User: How can a small helical binder grip a surface that mixes greasy side chains, charged groups and exposed backbone? That is the problem posed by this site on the aromatic-ring-hydroxylating dioxygenase subunit beta from Alphaproteobacteria.

Target: MRLPGDRHSLARLLVLLRRADGHGAAGSGQVSEAEAKAAVADLLADYAALLDEDRLEDWLELFAEPCRYCILPRENADLGLPQPLMLCENKAMLSDRVVALRRANIFNIHRDRHLVGGPRIRRLGSDTWSLEASYAVYQTDTEGQSRLFSVGSYRDQVVFQAGRPLFRDKLVLADTAAIPTLLATPL

Starting minibinder, 63 residues: MNFEEIKREFQYIVENAKDEEDFKRRAEEVRKRVESEEDLVFYKLFYQDALMLFRYKKRLRGR

A model of the two together, with the target as the first chain:
């Protein structure tokens, strides 16, 4: 198999490199912003699917280094209290939690389902976006009974690195945490 | 002390500690019985989760 001519391919490569250097330039057009928003929305869809499919190792790759993952009861947020139910301050801490969940085996006996509302996505900077969405997680037991496990909202920050959207900060505002479990599953 | 034993100890601490000072005292006794590096990772993770749950439960009951 022969490749196309090298001068033509090189010229296209240089154009692409110039576009990368001009990242976040004003007037890049609605198509560029629309593509970025679509990619951020896809990131959230992948987040939900990977958790539901028990693909925690792939789920970890959706996070930047560094990152933050926090589950905060809405009641605490409303009172200005910073106390979370779960806090990982970097990707290594998230990885440790995945290892612990694999050892627990408890979660192998039910099936999770994330229902995520349409996200509101807004640019914060040249490579940084905010993402807000409602969520509900149902758990279905071996007898087919589905129960609402958690409901709330996401308040996330997403960064683009090498053209890929990654979570820099995921804040889960949980409306109800009346019976939080020891060793909580990511929401 | 293995993963399941560490979990059970922290469940007990969450239910029975009188305050945060007692929580920490009890958790230190568990720490002394953790031997491997892997189990130490689990100990730290359970400590964090248990402390957050303990504080949350105390706030709810203090209403």
């Amino acid at each position: 198999m022969r490749l196309p001519g090298d001068r033509h391919s090189l010229a296209r490569l240089l154009v692409l490199l110039r576009r990368a250097d001009g990242h976040g330039a004003a007037g890049s057009g609605q198509v560029s912003e629309a593509e970025a928003k679509a990619a951020v929305a896809d990131l959230l869809a992948d987040y939900a699917a990977l958790l539901d499919e028990d693909r925690l190792e792939d789920w970890l790759e959706l996070f930047a280094e560094p990152c933050r993952y926090c589950i905060l009861p809405r009641e605490n947020a409303d009172l200005g209290l910073p106390q979370p139910l779960m806090l990982c301050e970097n990707k290594a801490m998230l990885s440790d939690r995945v290892v612990a969940l694999r050892r627990a085996n408890i979660f192998n006996i039910h099936r999770d389902r994330h229902l995520v509302g349409g996200p509101r996505i807004r640019r914060l900077g040249s490579d940084t976006w905010s993402l807000e969405a409602s969520y509900a997680v149902y758990q279905t037991d071996t007898e087919g009974q589905s129960r609402l496990f958690s409901v709330g909202s996401y308040r996330d920050q997403v960064v683009f690195q090498a053209g890929r959207p990654l979570f820099r900060d995921k804040l889960v505002l949980a409306d109800t945490a009346a019976i939080p479990t020891l060793l909580a599953t990511p929401l | 002390m293995n993963f399941e034993e560490i979990k059970r100890e922290f469940q007990y601490i969450v239910e029975n500690a009188k305050d945060e000072e007692d929580f920490k005292r009890r958790a230190e006794e568990v720490r002394k019985r953790v031997e491997s590096e892997e189990d130490l990772v689990f100990y730290k993770l359970f400590y964090q989760d248990a402390l957050m749950l303990f504080r949350y439960k105390k706030r709810l009951r203090g209403r």

Model: It has to cover nonpolar patches while giving partners to the polar groups it buries. Every structure and outcome here is computed, not measured in a laboratory. Residues we mention up to position 63 are the binder's; higher numbers are the target's.

User: Phe3, in the first helix, rests on Ala100, Arg103, Ala104 and Leu183. In the third helix, Gln48 hydrogen-bonds to the Leu87 backbone, Leu53 touches Pro180 and Arg55 touches Gln83. Might p.Phe3Asn + p.Gln48Leu + p.Leu53Phe + p.Arg55Lys bind more poorly?

Model: Yes, much poorer binding is expected, with no reliable placement on the target. Losing an aromatic ring and a hydrogen-bonding amide could both contribute. The start remains the parent sequence, which changes only when a design beats it.

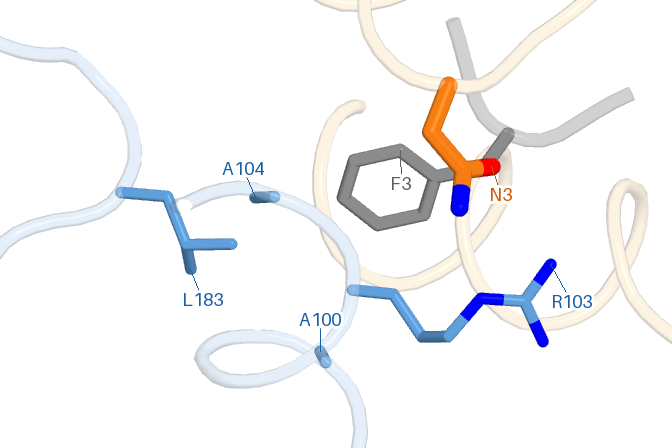
Position 3 in p.Phe3Asn near Ala100, Arg103, Ala104 and Leu183, with the old side chain gray, the new orange and target residues blue. Dashes in these pictures mark polar contacts in a single prediction; the discussion ignores those that don't recur across predictions.

User: Phe42 covers Val99, Ala100 and Arg103, and Leu45 lies against Arg97. Does p.Phe42Tyr + p.Leu45Phe improve recognition?

Model: No, predicted recognition worsens, and the docking is uncertain. A ring at 45 may crowd the target's helix, though the substitutions cannot be separated.

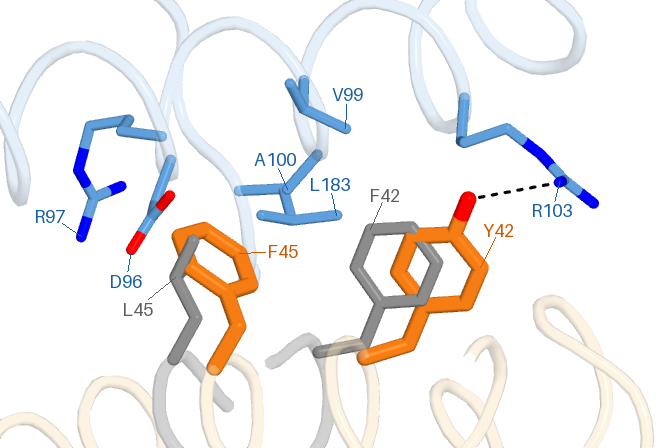
The p.Phe42Tyr + p.Leu45Phe sites near Arg97, Val99, Ala100 and Arg103.

User: Does p.Phe3Tyr + p.Leu45Trp impair binding, given Phe3's patch around Ala104 and Leu45's contact with Arg97?

Model: Yes, predicted binding is impaired, again without a dependable pose. Bulk at 45 is a shared suspect.

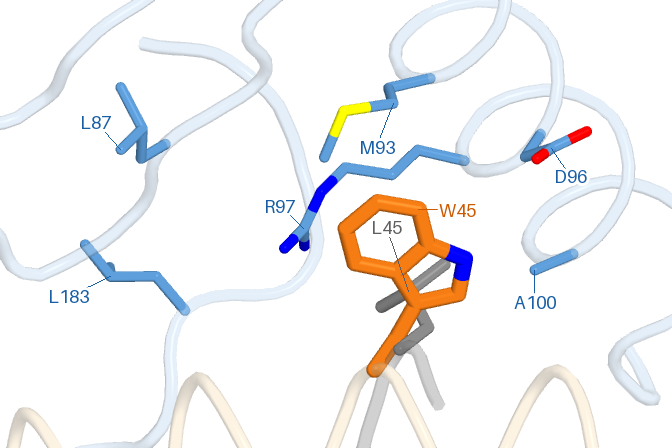
The p.Leu45Trp site near Asp96, Arg97 and Ala100.

User: Alongside those Phe3 and Leu45 contacts, Glu38 pairs with Arg103, and Phe46 covers Leu182 and Leu183. Would p.Phe3Tyr + p.Glu38Asp + p.Leu45Phe + p.Phe46Met hurt?

Model: Yes, it's predicted to hurt. Asp38 keeps the salt bridge and Phe45 reaches Asp96, Arg97 and Ala100, but Tyr3 shifts to Ala104 and Phe107, and Met46 only grazes the leucines. Thinner nonpolar packing may be the cost.

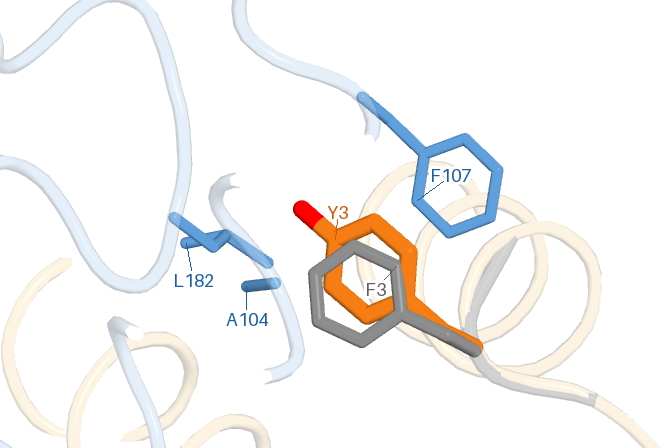
The p.Phe3Tyr site near Ala104 and Phe107, with the old binder laid onto the new pose.

User: Leu45 meets Arg97, Met52 lies along Pro84, Leu85 and Met86, and Leu53 touches Pro180. Might p.Leu45Val + p.Met52Leu + p.Leu53Met bind more poorly?

Model: No; it is predicted to bind far better and becomes the parent sequence. Val45 nestles against Asp96, Arg97 and Ala100. Leu52 keeps Pro84 and Met86 and forms a backbone hydrogen bond with Gln83, while Met53 spans Pro180, Thr181 and Leu182. Lys44 also gains a salt bridge to Asp96. Perhaps compact valine lets the helix settle while flexible methionine follows the target's loop.

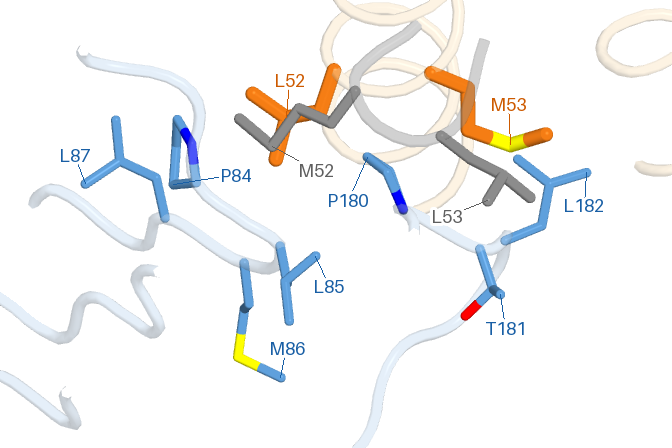
The p.Met52Leu + p.Leu53Met sites near Pro84, Met86, Pro180 and Leu182.

User: Glu4 has no lasting contact, and Gln48 now leans on Met93. Does p.Glu4Asp + p.Gln48Asn improve recognition?

Model: Yes, modelled recognition improves, and both substitutions are kept. Asn48 hydrogen-bonds to the Leu87 backbone, which its shorter amide may suit here. Asp4 finds no steady partner.

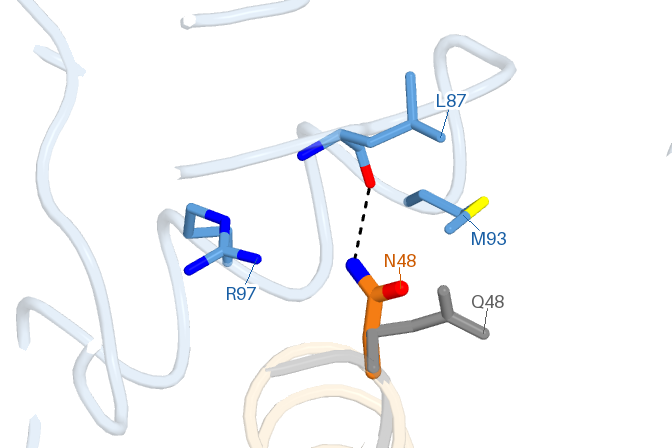
The p.Gln48Asn site near Leu87 and Met93, with the old binder laid onto the new pose.

User: Lys44 pairs with Asp96, Phe46 covers Leu182, and Asn48 bonds to Leu87. Does p.Lys44Ala + p.Phe46Leu + p.Asn48Asp impair binding?

Model: Yes, predicted binding is severely impaired, and the binder shifts. Leu46 still meets Leu182, but the salt bridge and hydrogen bond vanish, probably because alanine has no charge and aspartate's side chain cannot donate to backbone.

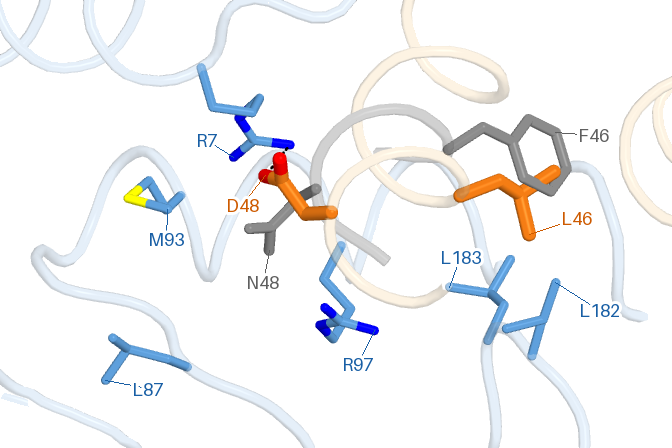
The p.Phe46Leu + p.Asn48Asp sites near Leu87, Met93 and Leu182.

User: Ser36 and Lys57 lack steady contacts, Phe42 covers Val99, Ala100 and Arg103, and Lys44 pairs with Asp96. Would p.Ser36Thr + p.Phe42Tyr + p.Lys44Arg + p.Lys57Tyr hurt?

Model: No, it's predicted to help, and this becomes the parent sequence. Tyr42 and Arg44 keep the same partners, Tyr57 brushes Ile179, and Thr36 stays free. Asp4 gains a salt bridge to Arg103, which may explain the gain, though no single substitution can take credit. Evidently tyrosine is acceptable at 42 in this setting.

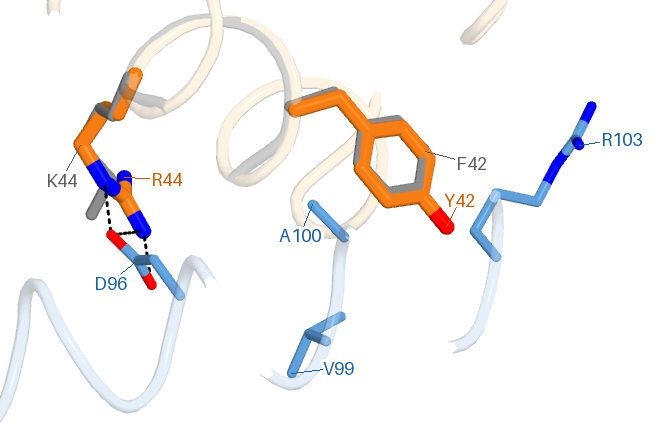
The p.Phe42Tyr + p.Lys44Arg sites near Asp96, Val99, Ala100 and Arg103.

User: Lys7 grazes Leu182 and Phe46 rests on it. Asp49 touches it too, pairs with Arg97 and hydrogen-bonds to the backbone of Leu183 and Ala184. Might p.Lys7Arg + p.Phe46Trp + p.Asp49Glu bind more poorly?

Model: Yes, far poorer binding is expected. Arg7 loses contact and Trp46 covers both leucines. Glu49 holds Arg97 and Leu183 but releases Leu182 and Ala184; its extra methylene may misplace the carboxylate.

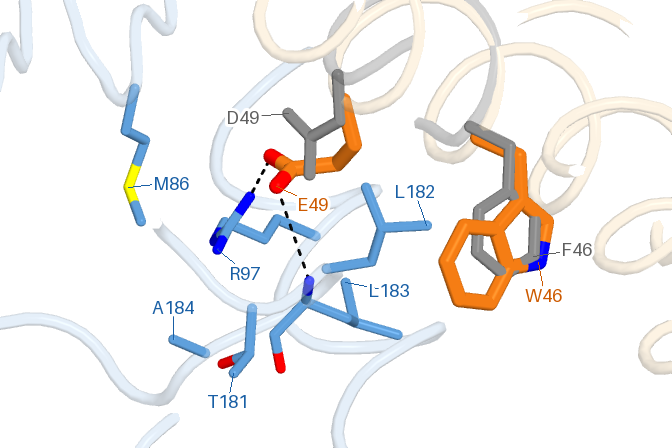
The p.Phe46Trp + p.Asp49Glu sites near Arg97, Leu182, Leu183 and Ala184.

User: Phe46 and Asp49 have those same partners, and Leu52 meets Gln83, Pro84 and Met86. Does p.Phe46Tyr + p.Asp49Glu + p.Leu52Met improve recognition?

Model: No, predicted recognition worsens sharply. Tyr46 adds Leu183, and Met52 trades the Gln83 bond for contact with Leu85. Glu49 again misses Ala184, suggesting that length matters, although both glutamate designs also alter 46.

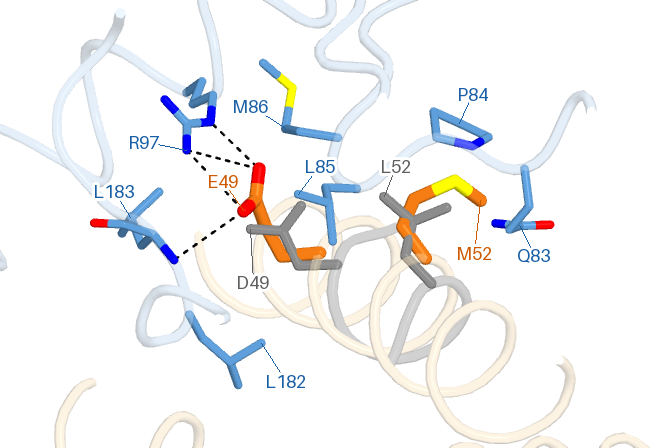
The p.Asp49Glu + p.Leu52Met sites near Gln83, Met86, Arg97 and Leu183.

User: Tyr42 covers Val99, Ala100 and Arg103, Phe46 rests on Leu182, and Ala50 grazes it. Does p.Tyr42Phe + p.Phe46Arg + p.Ala50Gly impair binding?

Model: Yes, greatly, in the prediction. Phe42 loses Val99, Arg46 hardly reaches the leucines, Gly50 loses contact, and Asp49's bond to Leu183 goes. A charge probably suits this greasy patch poorly, and glycine may loosen the helix.

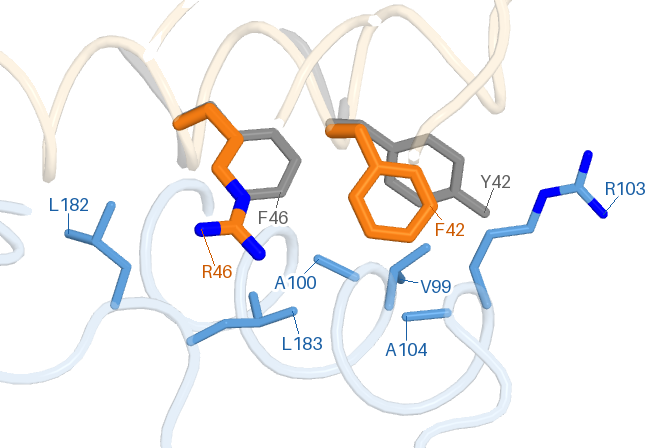
The p.Tyr42Phe + p.Phe46Arg sites near Val99, Arg103 and Leu182.

User: Asn48 now only brushes Met93, while Leu52 bonds to Gln83 and touches Pro84 and Met86. Would p.Asn48Met + p.Leu52Tyr hurt?

Model: Yes, it's predicted to hurt. Met48 adds nothing, and Tyr52 gains Leu87 but loses the Gln83 bond. Met53 and Tyr56 shed contacts too, so the ring may displace this end of the helix.

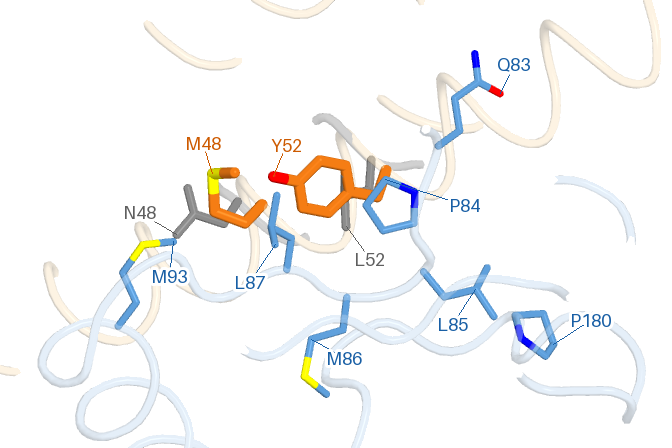
The p.Asn48Met + p.Leu52Tyr sites near Gln83, Met86, Leu87 and Met93.

User: Phe3 sits on Arg103 and Ala104, and Val45 on Asp96, Arg97 and Ala100. Might p.Phe3Met + p.Val45Met bind more poorly?

Model: Yes, much poorer binding is expected. Met3 adds Ala100 and Leu183, but the binder moves, Met45 loses Asp96, and Asp4 parts from Arg103. Extra length at 45 may upset the fit.

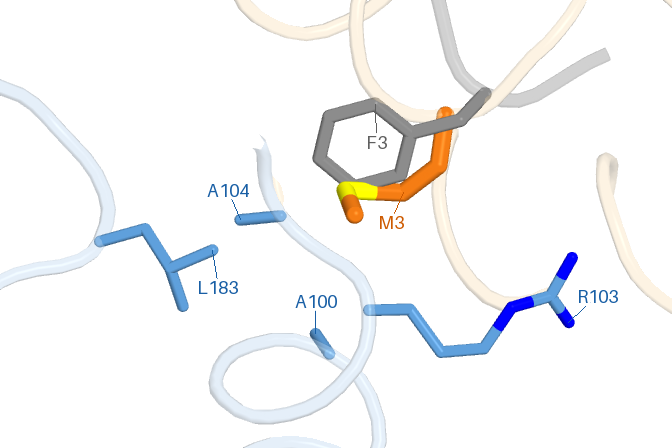
The p.Phe3Met site near Ala100, Arg103, Ala104 and Leu183.

User: Tyr42 covers Val99, Ala100 and Arg103, and Met53 spans Pro180 through Leu182. Does p.Tyr42Trp + p.Met53Val improve recognition?

Model: No, modelled recognition worsens. Trp42 keeps those partners, but Val53 seems too short to reach Leu182, and Asp4's salt bridge disappears.

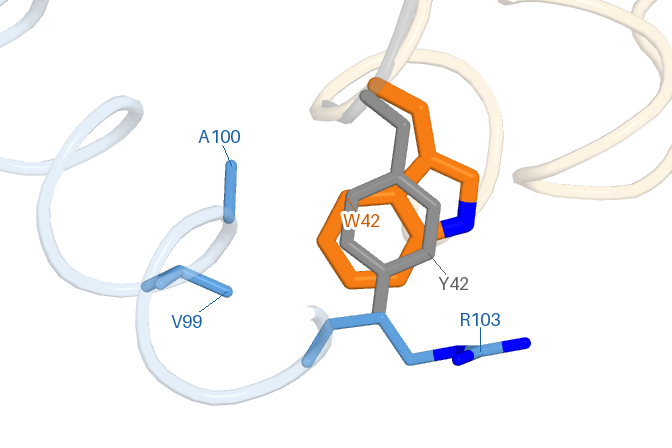
The p.Tyr42Trp site near Val99, Ala100 and Arg103.

User: Arg44 pairs with Asp96, Asn48 grazes Met93, and Arg55 grazes Gln83. Does p.Arg44Tyr + p.Asn48Phe + p.Arg55Asn impair binding?

Model: Yes, predicted binding falls steeply, with no trustworthy pose. Losing the positive charge facing Asp96 is one plausible cause.

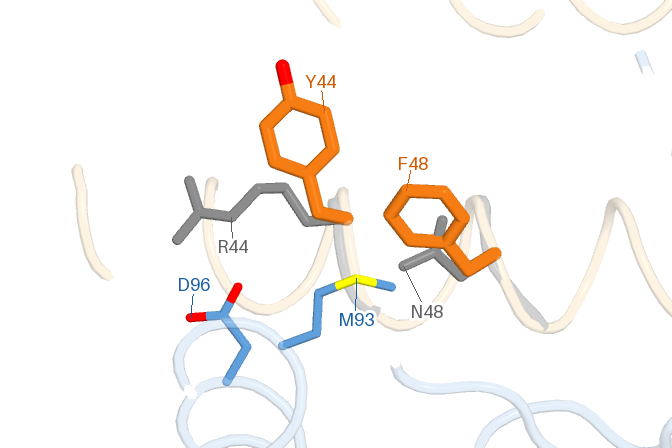
The p.Arg44Tyr + p.Asn48Phe sites near Met93 and Asp96, with the variant laid onto the parent sequence's pose.

User: Lys24 has no steady contact, Val41 touches Asp96 and Val99, Arg44 pairs with Asp96, and Asp49 links Arg97 to the Leu183 and Ala184 backbone. Would p.Lys24Ile + p.Val41Tyr + p.Arg44Lys + p.Asp49Met hurt?

Model: Yes, it's predicted to hurt badly, and the placement is unresolved. Lysine at 44 paired with Asp96 earlier, so the missing carboxylate at 49 or bulk at 41 seems likelier.

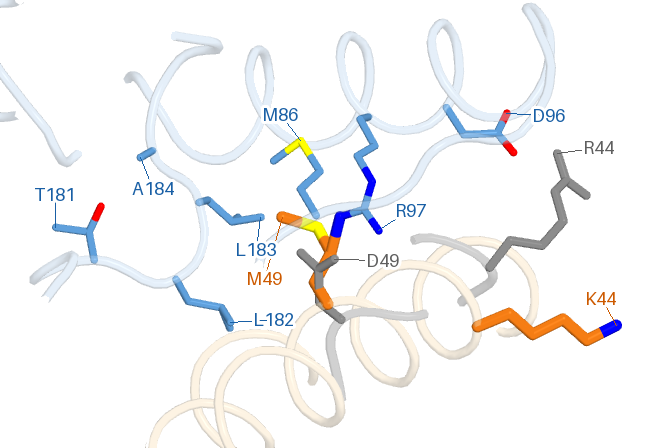
The p.Arg44Lys + p.Asp49Met sites near Asp96, Arg97, Leu183 and Ala184.

User: Asp4 pairs with Arg103, and Ala50 skims Leu182. Might p.Asp4Ser + p.Ala50Tyr bind more poorly?

Model: Yes, far poorer binding is expected. Ser4 loses the salt bridge. Tyr50 presses on Leu182, while Phe46 switches to Leu183 and Asp49 loses its backbone bonds, suggesting that the ring nudges the loop aside.

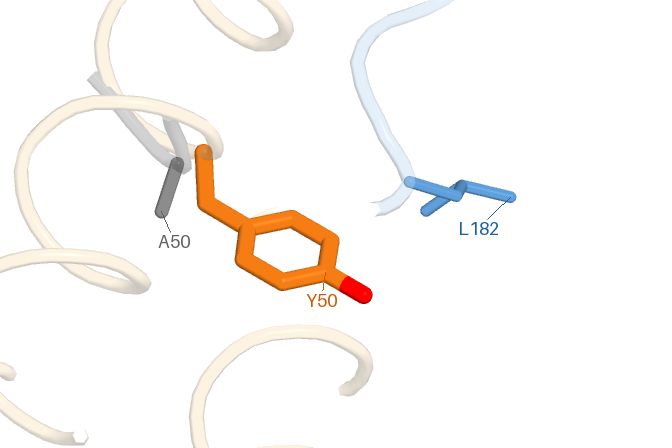
The p.Ala50Tyr site near Leu182.

User: Which design is best overall, and what does this target want?

Model: The best is the parent sequence completed by p.Ser36Thr + p.Phe42Tyr + p.Lys44Arg + p.Lys57Tyr. It has a confidently modelled interface and is predicted to bind far better than the start.

Final sequence: MNFDEIKREFQYIVENAKDEEDFKRRAEEVRKRVETEEDLVYYRVFYNDALLMFRYYKRLRGR

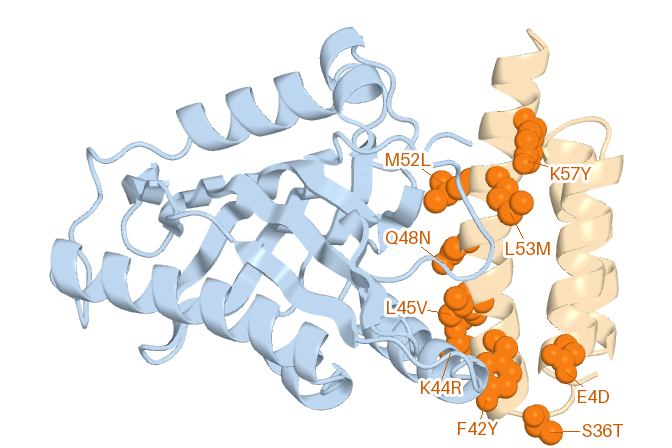
The final complex, with the target pale blue, the binder pale orange and side chains that differ from the start as orange spheres.

Because substitutions came in groups, individual preferences are inferences. The predictions favor Asp49 linking Arg97 to the Leu183 and Ala184 backbone, a positive charge at 44 for Asp96, and Asp4 facing Arg103. Along the target's helix, they favor compact valines at 41 and 45, flanked by Phe3 and Tyr42. Against its loops and strand, they favor Phe46 on Leu182, Leu52 on Pro84 and Met86, flexible Met53 along Pro180 to Leu182, and Tyr56 near Ile179, with a small amide at 48. They disfavor bulk at 45 or 50, lengthening or neutralizing Asp49, and replacing Phe46.